The binding site on nicotine blue oxidoreductase, from Bacillaceae, posed a mixed chemical problem. Proline-containing loops lay beside a helix on which isoleucines and a tyrosine alternated with charged and polar residues, so a binder had greasy patches and polar groups to contend with at close quarters.

The target sequence: MLINDKNHEVWGIILASGLSTRMGTPKMLLPYQQKTLVHHVIETCLHSVLDGVVVVINPKVNGLVEAVSVPGIKHVVENHDSHLGMSTSIKVGLEALPQQVEAMVILLGDQPEMDEGSINRIVETYQVKNRPSIVQSVFFNNEKGHPVLFKRDMFHHLLQVEGDSGGKSVIQKFSREVVYAPMNQHIIPDVDTIDDYQRLIKKRGVVHDKGNR

The starting design, a helical minibinder of 92 residues: DDDDDDDDEEEREELEEEAERMARAILELMMVMASAGMAQNPEFMELAQRFFDVEESDDDDDRERLKELVHIYRELLELFREYLRRRLRRRR

Modelled complex:
Amino acid sequence: MLINDKNHEVWGIILASGLSTRMGTPKMLLPYQQKTLVHHVIETCLHSVLDGVVVVINPKVNGLVEAVSVPGIKHVVENHDSHLGMSTSIKVGLEALPQQVEAMVILLGDQPEMDEGSINRIVETYQVKNRPSIVQSVFFNNEKGHPVLFKRDMFHHLLQVEGDSGGKSVIQKFSREVVYAPMNQHIIPDVDTIDDYQRLIKKRGVVHDKGNR
Amino acid sequence: DDDDDDDDEEEREELEEEAERMARAILELMMVMASAGMAQNPEFMELAQRFFDVEESDDDDDRERLKELVHIYRELLELFREYLRRRLRRRR
């Protein structure tokens, strides 16, 4: 069912620049299962059906460049305006996409529990539903979240958003264009607070490791 | 419901509260240390893994948990102090 077609490439954009508070909180750099949180997100994306991955970082975050230097990553781009909101990270990521990329998937660097299956399901839904403009993950209890896919016809709208709304305002504006991909699980949490991190480390959950890639 | 049972419950609750406070102090310290550039430091990662092993344990021995957490906190703090001293000499 999933087809890696070079004429219809789908790339991931990992937002790893605006996830910390402006106080420089580096939640993405917190350790988890012998790697950083962001390292796990990157590895999950690299093992998915995505045709490529762009990681958007805040270069002022000490140690972040090293943490995102995971084998297989080819596109790390810097957002020097991350203090102005998530919209700037999305813009930087979009500008880094090769011209042939038909759609991109937004992923958050603070969601280490993101799994390959969720990413593959977003791409599969895009393909099976005749490549709609927006595909959004839906979880149990009708909770919407990431990953979220935007087709290229939405990119210019994403380039015009400001502040911290990111892709949410585009989804709301074009709600009739949204196709939902059911994930058949509870919503994938981000790690934003000490309580979130404590919850993560007390679980006996498995970070999906697909060998040495 | 004698006095020994009530005293054991209160002591257990106090130890659990102390262990929880120590665990949160470790989390806060680890966040500060990662922010300072230590996220790739192998000694930091090893101490973080010891912390995770303590917190993942199904053993309900709160006294042993607290003892281990205090140990980890002191080791993290010493590692951080040495790191900061080295950085302060380089900054000028």

Nothing was measured in a lab, and every structure and outcome came from computer prediction. Each variant was built from and compared with the parent, meaning the best design up to that point.

## Positions 27 and 37

The first variant put glutamine in place of the binder's Leu27 and phenylalanine in place of Gly37. The leucine, on helix 1, had rested against the target's Ile194, Tyr197 and Gln198, while the glycine, in a loop, only grazed target Asn62.

Predicted binding was much weaker, and the starting design remained the parent. No reliable bound structure emerged. A polar group on a greasy patch or a bulky ring in the loop could each have been responsible.

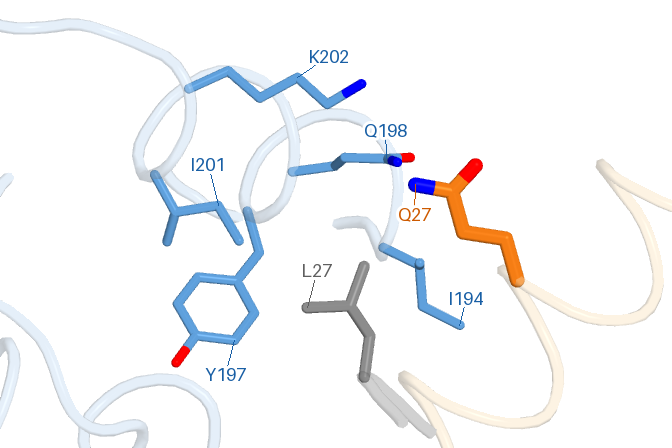
Glutamine in place of Leu27, overlaid on the parent's pose near target Ile194, Tyr197 and Gln198, with the old side chain gray, the new one orange and the target blue. In every panel, a dashed line is a polar contact in that particular model; the text counts only contacts that most of the models share.

## Position 35

Next came alanine in place of the binder's Ser35, a helix 1 residue lying against target Pro26.

Predicted binding was about the same, and the parent was kept. The alanine brushed the target's Thr25, Pro26 and Asn62, suggesting that the serine hydroxyl had contributed little.

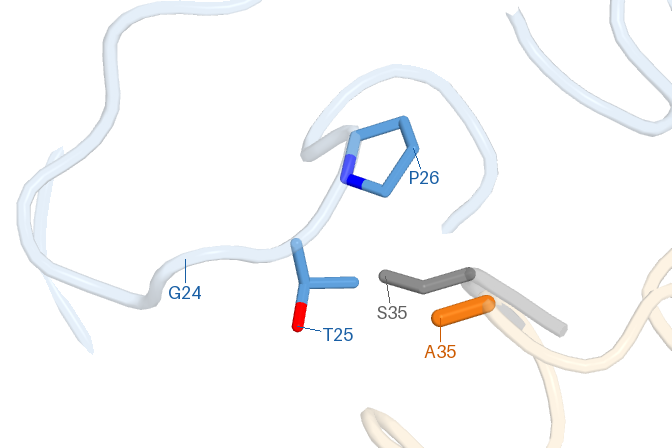
Alanine in place of Ser35, beside target Gly24, Thr25 and Pro26.

## Position 52

On binder helix 2, glutamine went in place of Phe52, whose ring had contacted the target's Pro31, Tyr32 and Ile201.

This variant was predicted to bind more tightly and became the parent. The glutamine still lay against target Tyr32 and Ile201, and added a hydrogen bond to the backbone of target Gln33. Nearby, the binder's Gln49 gained one to the backbone of target Gln34. An amide probably suited this loop because it could pair with backbone groups, which a phenyl ring cannot do well.

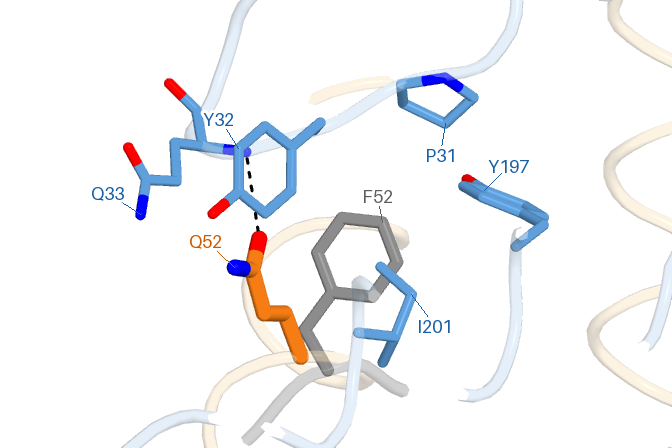
Glutamine in place of Phe52, among target Pro31, Tyr32, Gln33 and Ile201.

## Positions 34 and 44

Arginine was introduced in place of both Ala34 on binder helix 1 and Phe44 on helix 2. These had touched the target's Leu29 and Pro31, respectively.

The pair was predicted to bind far more weakly and was dropped. The complex could not be modelled with confidence. Long, charged side chains were plausibly a poor match for this nonpolar stretch, though either swap might have done the damage.

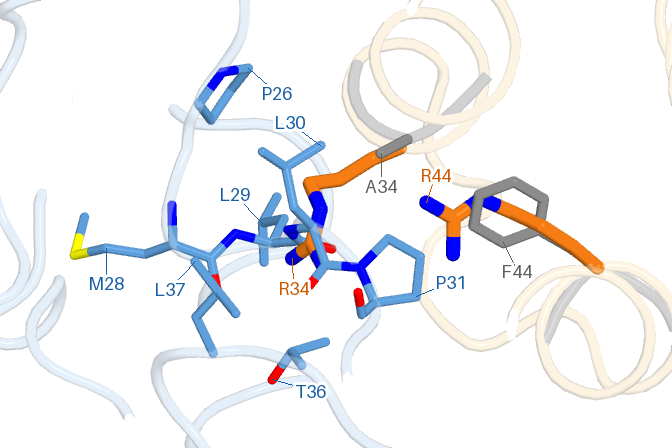
Arginine in place of Ala34 and Phe44, overlaid on the parent's pose near target Leu29 and Pro31.

## Positions 45 and 55

Two swaps on binder helix 2 followed: phenylalanine in place of Met45 and methionine in place of Glu55. Met45 had lain along the target's Pro31, Gln34, Lys35 and Thr36. Glu55 had touched target Ile201 and formed a salt bridge with Lys202.

Predicted binding fell sharply, so the parent stood. The phenylalanine only skimmed the loop, the new methionine kept its neighbours without the salt bridge, and binder Ala36 lost a backbone hydrogen bond to target Asn62. A rigid ring may have followed the loop less well than a flexible chain, but the lost charge could also have mattered.

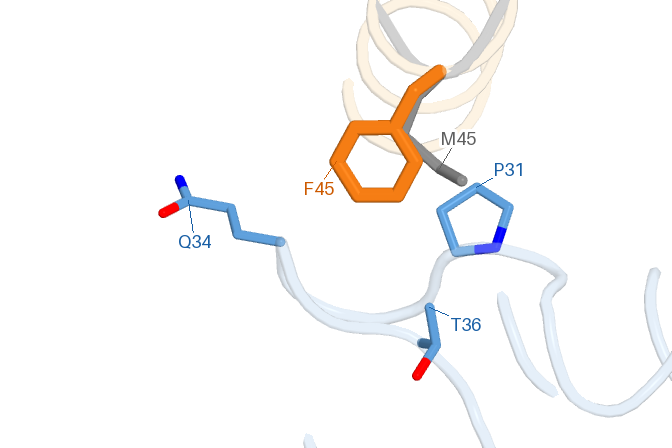
Phenylalanine in place of Met45 near target Pro31, Gln34 and Thr36, with the old binder overlaid on the new pose.

## Positions 20 and 32

Helix 1 of the binder received glutamine in place of Glu20 and alanine in place of Val32. The glutamate had made a hydrogen bond to target Gln198 and a salt bridge with Lys202. The valine had no consistent target contact.

The variant was predicted to bind more weakly and was set aside. Glutamine kept the hydrogen bond but not the salt bridge, and the alanine stayed clear of the target. The contacts did not establish the cause, since trimming the valine could have affected the binder's own structure.

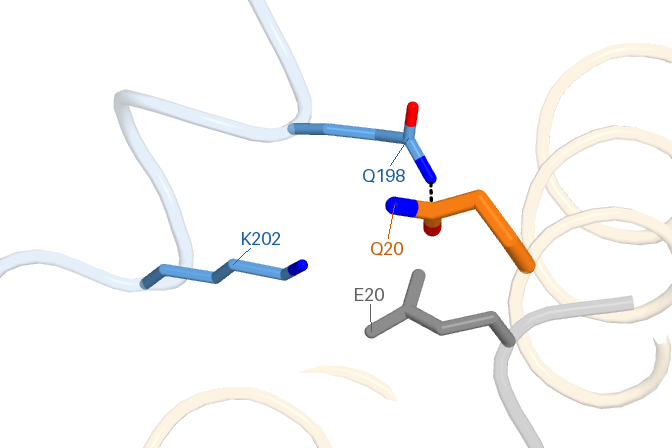
Glutamine in place of Glu20, near target Gln198 and Lys202.

## Positions 27 and 56

This variant had glutamate in place of the binder's Leu27, which sat on target Ile194, Tyr197 and Gln198. It also had asparagine in place of Glu56, a helix 2 residue touching target Arg204.

Much weaker binding was predicted, and neither swap was kept. The glutamate occupied the leucine's patch, while the asparagine touched target Lys202 and hydrogen-bonded to the backbone of Ile201. Burying a charge against nonpolar groups is costly, which made position 27 the likelier culprit, although neither polar swap there was tested alone.

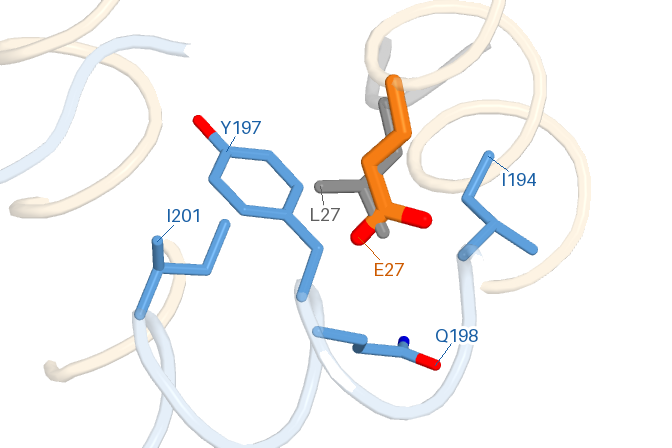
Glutamate in place of Leu27, against target Ile194, Tyr197, Gln198 and Ile201.

## Lysine at position 24

Lysine was tried in place of Arg24 on binder helix 1. The arginine had leaned on target Ile194 while forming a salt bridge with Asp195.

The swap was predicted to weaken binding, and the arginine stayed. Lysine preserved the salt bridge but lost the isoleucine contact. Charge alone was apparently not enough, perhaps because arginine's broad, flat tip also covered nonpolar surface.

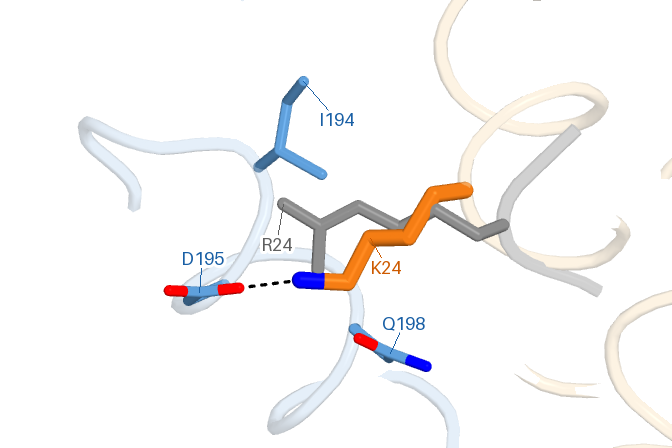
Lysine in place of Arg24, near target Ile194, Asp195 and Gln198.

## Asparagine at position 24

Another variant put asparagine in place of the same binder residue, Arg24, with its contacts to target Ile194 and Asp195.

It was predicted to bind much more weakly than the parent and was discarded. The short, neutral side chain made no salt bridge and scarcely reached the isoleucine. Together with lysine, it suggested that both reach and charge counted here.

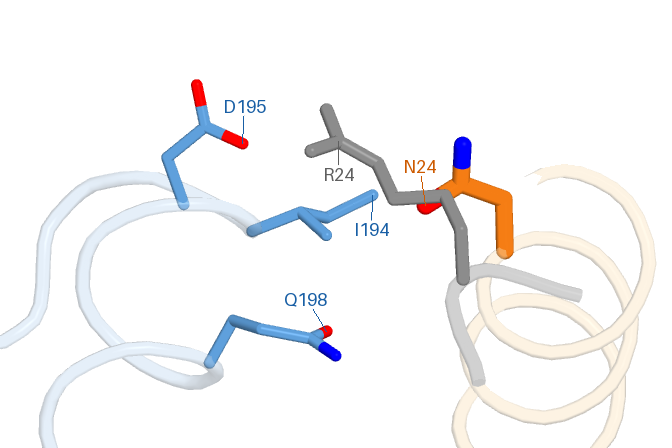
Asparagine in place of Arg24, near target Ile194, Asp195 and Gln198.

## Positions 31 and 56

The binder next took tryptophan in place of Met31 and glutamine in place of Glu56. The methionine, on helix 1, had contacted the target's Met23, Thr25, Leu30 and Ile194, and the glutamate had touched Arg204.

Tighter binding was predicted, and both swaps passed into the new parent. The tryptophan gave up target Met23 but extended to Lys27, Thr193 and Tyr197. The glutamine lay along target Lys202, Lys203 and Arg204, hydrogen-bonding to the backbones of Ile201 and Lys203. The larger ring may have filled the space between loop and helix while the amide secured the helix end, but their shares could not be separated.

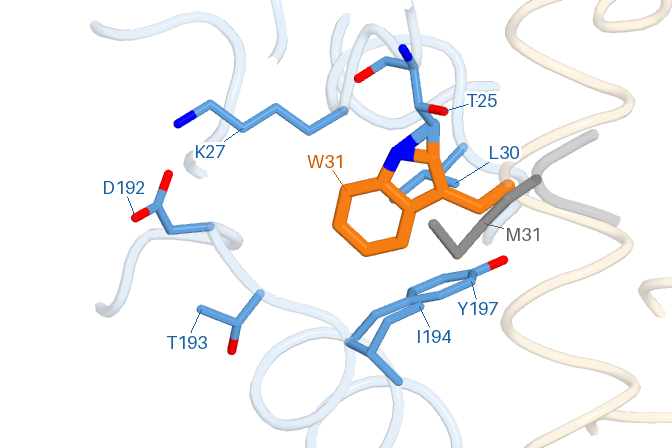
Tryptophan in place of Met31, among target Thr25, Lys27, Leu30, Thr193, Ile194 and Tyr197.

## Positions 20 and 31

Aspartate in place of the binder's Glu20 was combined with leucine in place of Trp31. The glutamate had paired with target Gln198 and Lys202, and the tryptophan had spanned the gap from the Thr25 loop to Tyr197.

This combination was predicted to bind more weakly, leaving the parent unchanged. Aspartate made no lasting contact, and leucine reached only target Thr25, Leu30 and Ile194. Both side chains had been shortened, so this variant alone could not show which loss mattered.

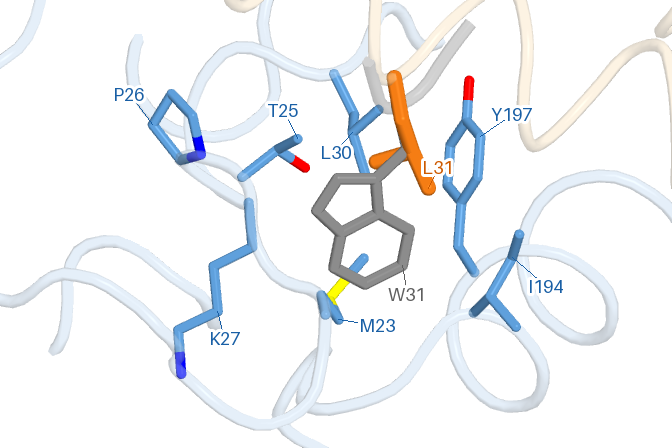
Leucine in place of Trp31, near target Thr25, Leu30, Ile194 and Tyr197.

## Positions 35 and 92

Alanine in place of the binder's Ser35 returned, alongside glutamine in place of Arg92. The serine now touched target Thr25, while the arginine at the binder's tail had no stable target contact.

Predicted binding was essentially unchanged, and the swaps were not adopted. Alanine kept the threonine contact and the tail stayed unengaged. Either small residue seemed adequate at position 35.

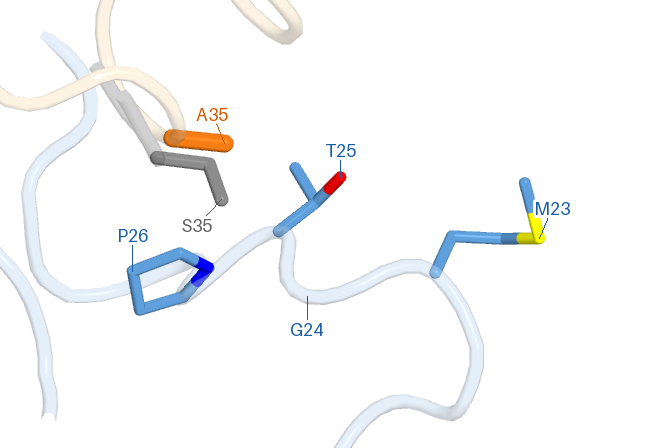
Alanine in place of Ser35, beside target Met23, Gly24, Thr25 and Pro26.

## Position 20

Aspartate in place of the binder's Glu20, the partner of target Gln198 and Lys202, was then tested alone.

The variant was predicted to bind about as tightly as the parent, which was retained. Both polar contacts disappeared, so they seemed dispensable, although binder Trp31 did gain a hydrogen bond to target Thr25. This pointed to leucine at position 31 as the cause of the earlier pair's weaker predicted binding.

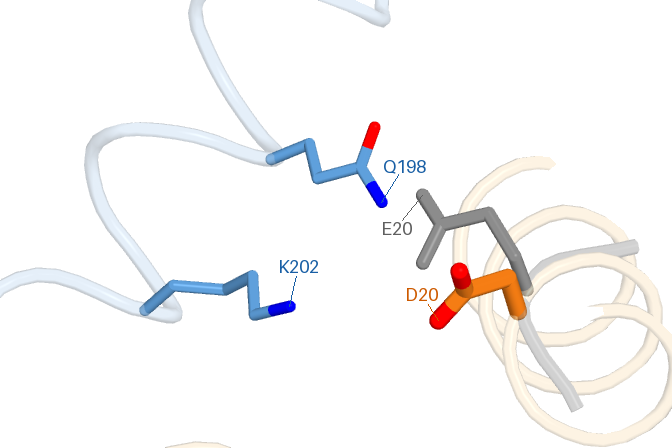
Aspartate in place of Glu20, near target Gln198 and Lys202.

## Position 48

Glycine went in place of Ala48 on binder helix 2, where the methyl group had sat against target Pro31.

Predicted binding became far weaker, and the alanine was kept. Glycine hardly touched the proline, and binder Met45 lost contact with target Gln34. The missing methyl probably left a gap, and glycine's flexibility may also have loosened the helix.

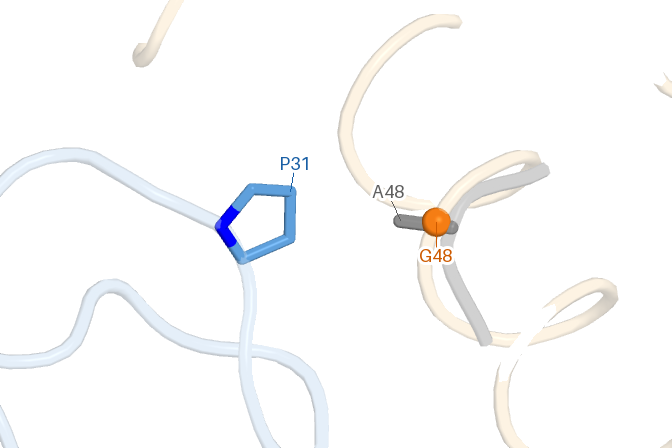
Glycine in place of Ala48, beside target Pro31.

## Position 40

In the loop between binder helices 1 and 2, asparagine was put in place of Gln40, which had touched target Glu66.

There was no real change in predicted binding, and the parent stayed. Asparagine formed hydrogen bonds to target Glu66 and the backbone of Gly63. These may have merely replaced bonds to water, bringing little net gain.

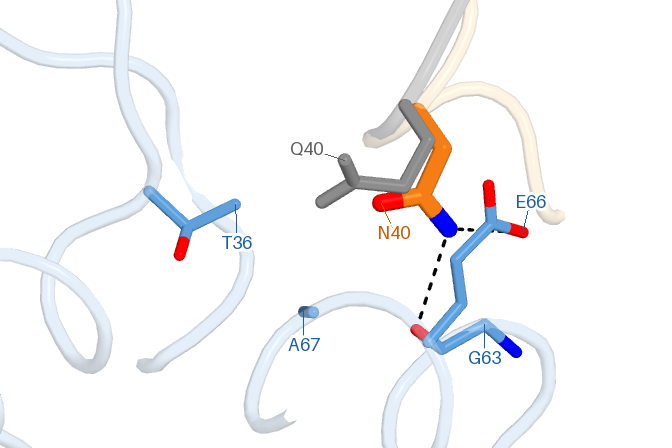
Asparagine in place of Gln40, near target Gly63, Glu66 and Ala67.

## Positions 55 and 56

This variant placed glutamine in place of the binder's Glu55 and glutamate in place of Gln56. Glu55 had rested on target Ile201 and Lys202, and Gln56 had hydrogen-bonded to the backbones of Ile201 and Lys203.

The exchange was predicted to bind more weakly and was not carried forward. Position 55 lost target Lys202, and position 56 was left with only Arg204, through packing and a backbone hydrogen bond. A glutamate side chain cannot donate hydrogen bonds to backbone carbonyls, which offered a likely explanation, though the neighbouring swap may have contributed.

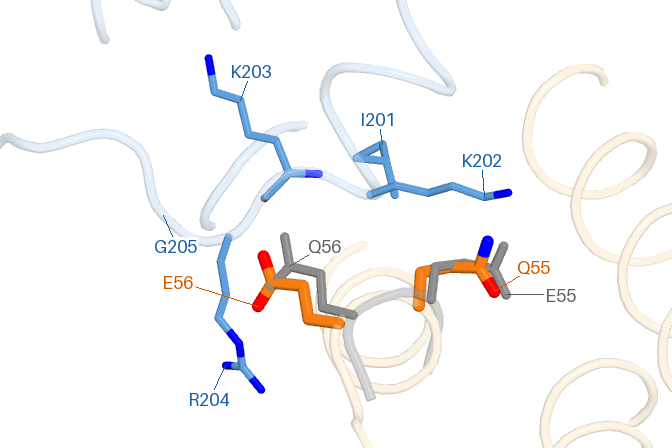
Glutamine in place of Glu55 and glutamate in place of Gln56, near target Ile201, Lys202, Lys203 and Arg204.

## What the predictions favored

The best design carried tryptophan in place of Met31, glutamine in place of Phe52 and glutamine in place of Glu56. It was predicted to bind far more tightly than the starting design, with a confidently modelled interface.

Its sequence: DDDDDDDDEEEREELEEEAERMARAILELMWVMASAGMAQNPEFMELAQRFQDVEQSDDDDDRERLKELVHIYRELLELFREYLRRRLRRRR

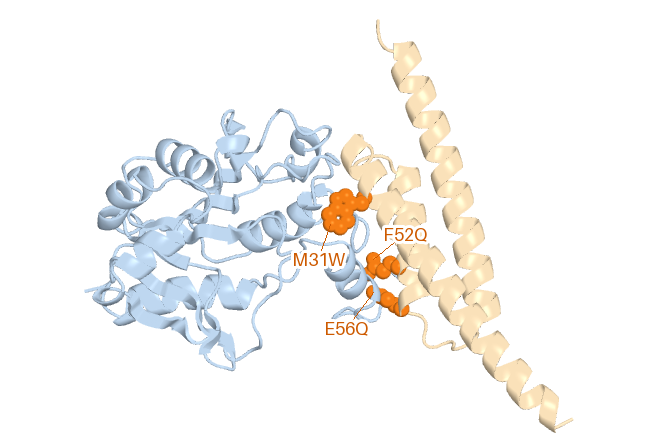
The final complex, with the target pale blue, the binder pale orange and the changed side chains shown as orange spheres.

On binder helix 1, the predictions favored a large aromatic at position 31, bridging the target's Thr25 loop and Tyr197, and arginine at 24, reaching both target Ile194 and Asp195. On helix 2, they favored alanine at 48 against target Pro31 and glutamine at 52, pairing with the backbone of target Gln33. Evidence from combined swaps also supported glutamine at 56 and keeping the nonpolar Leu27, Ala34, Phe44 and Met45.

The binder tolerated modest changes at positions 35, 40 and 92, as well as aspartate at 20. The swaps to avoid were glycine at 48, shorter side chains at 24 or 31 and, less certainly, polar or charged groups facing the greasy patches around target Leu29, Pro31 and Ile194. Overall, the predictions favored close nonpolar packing on those patches, with amides alongside to meet the target's exposed backbone.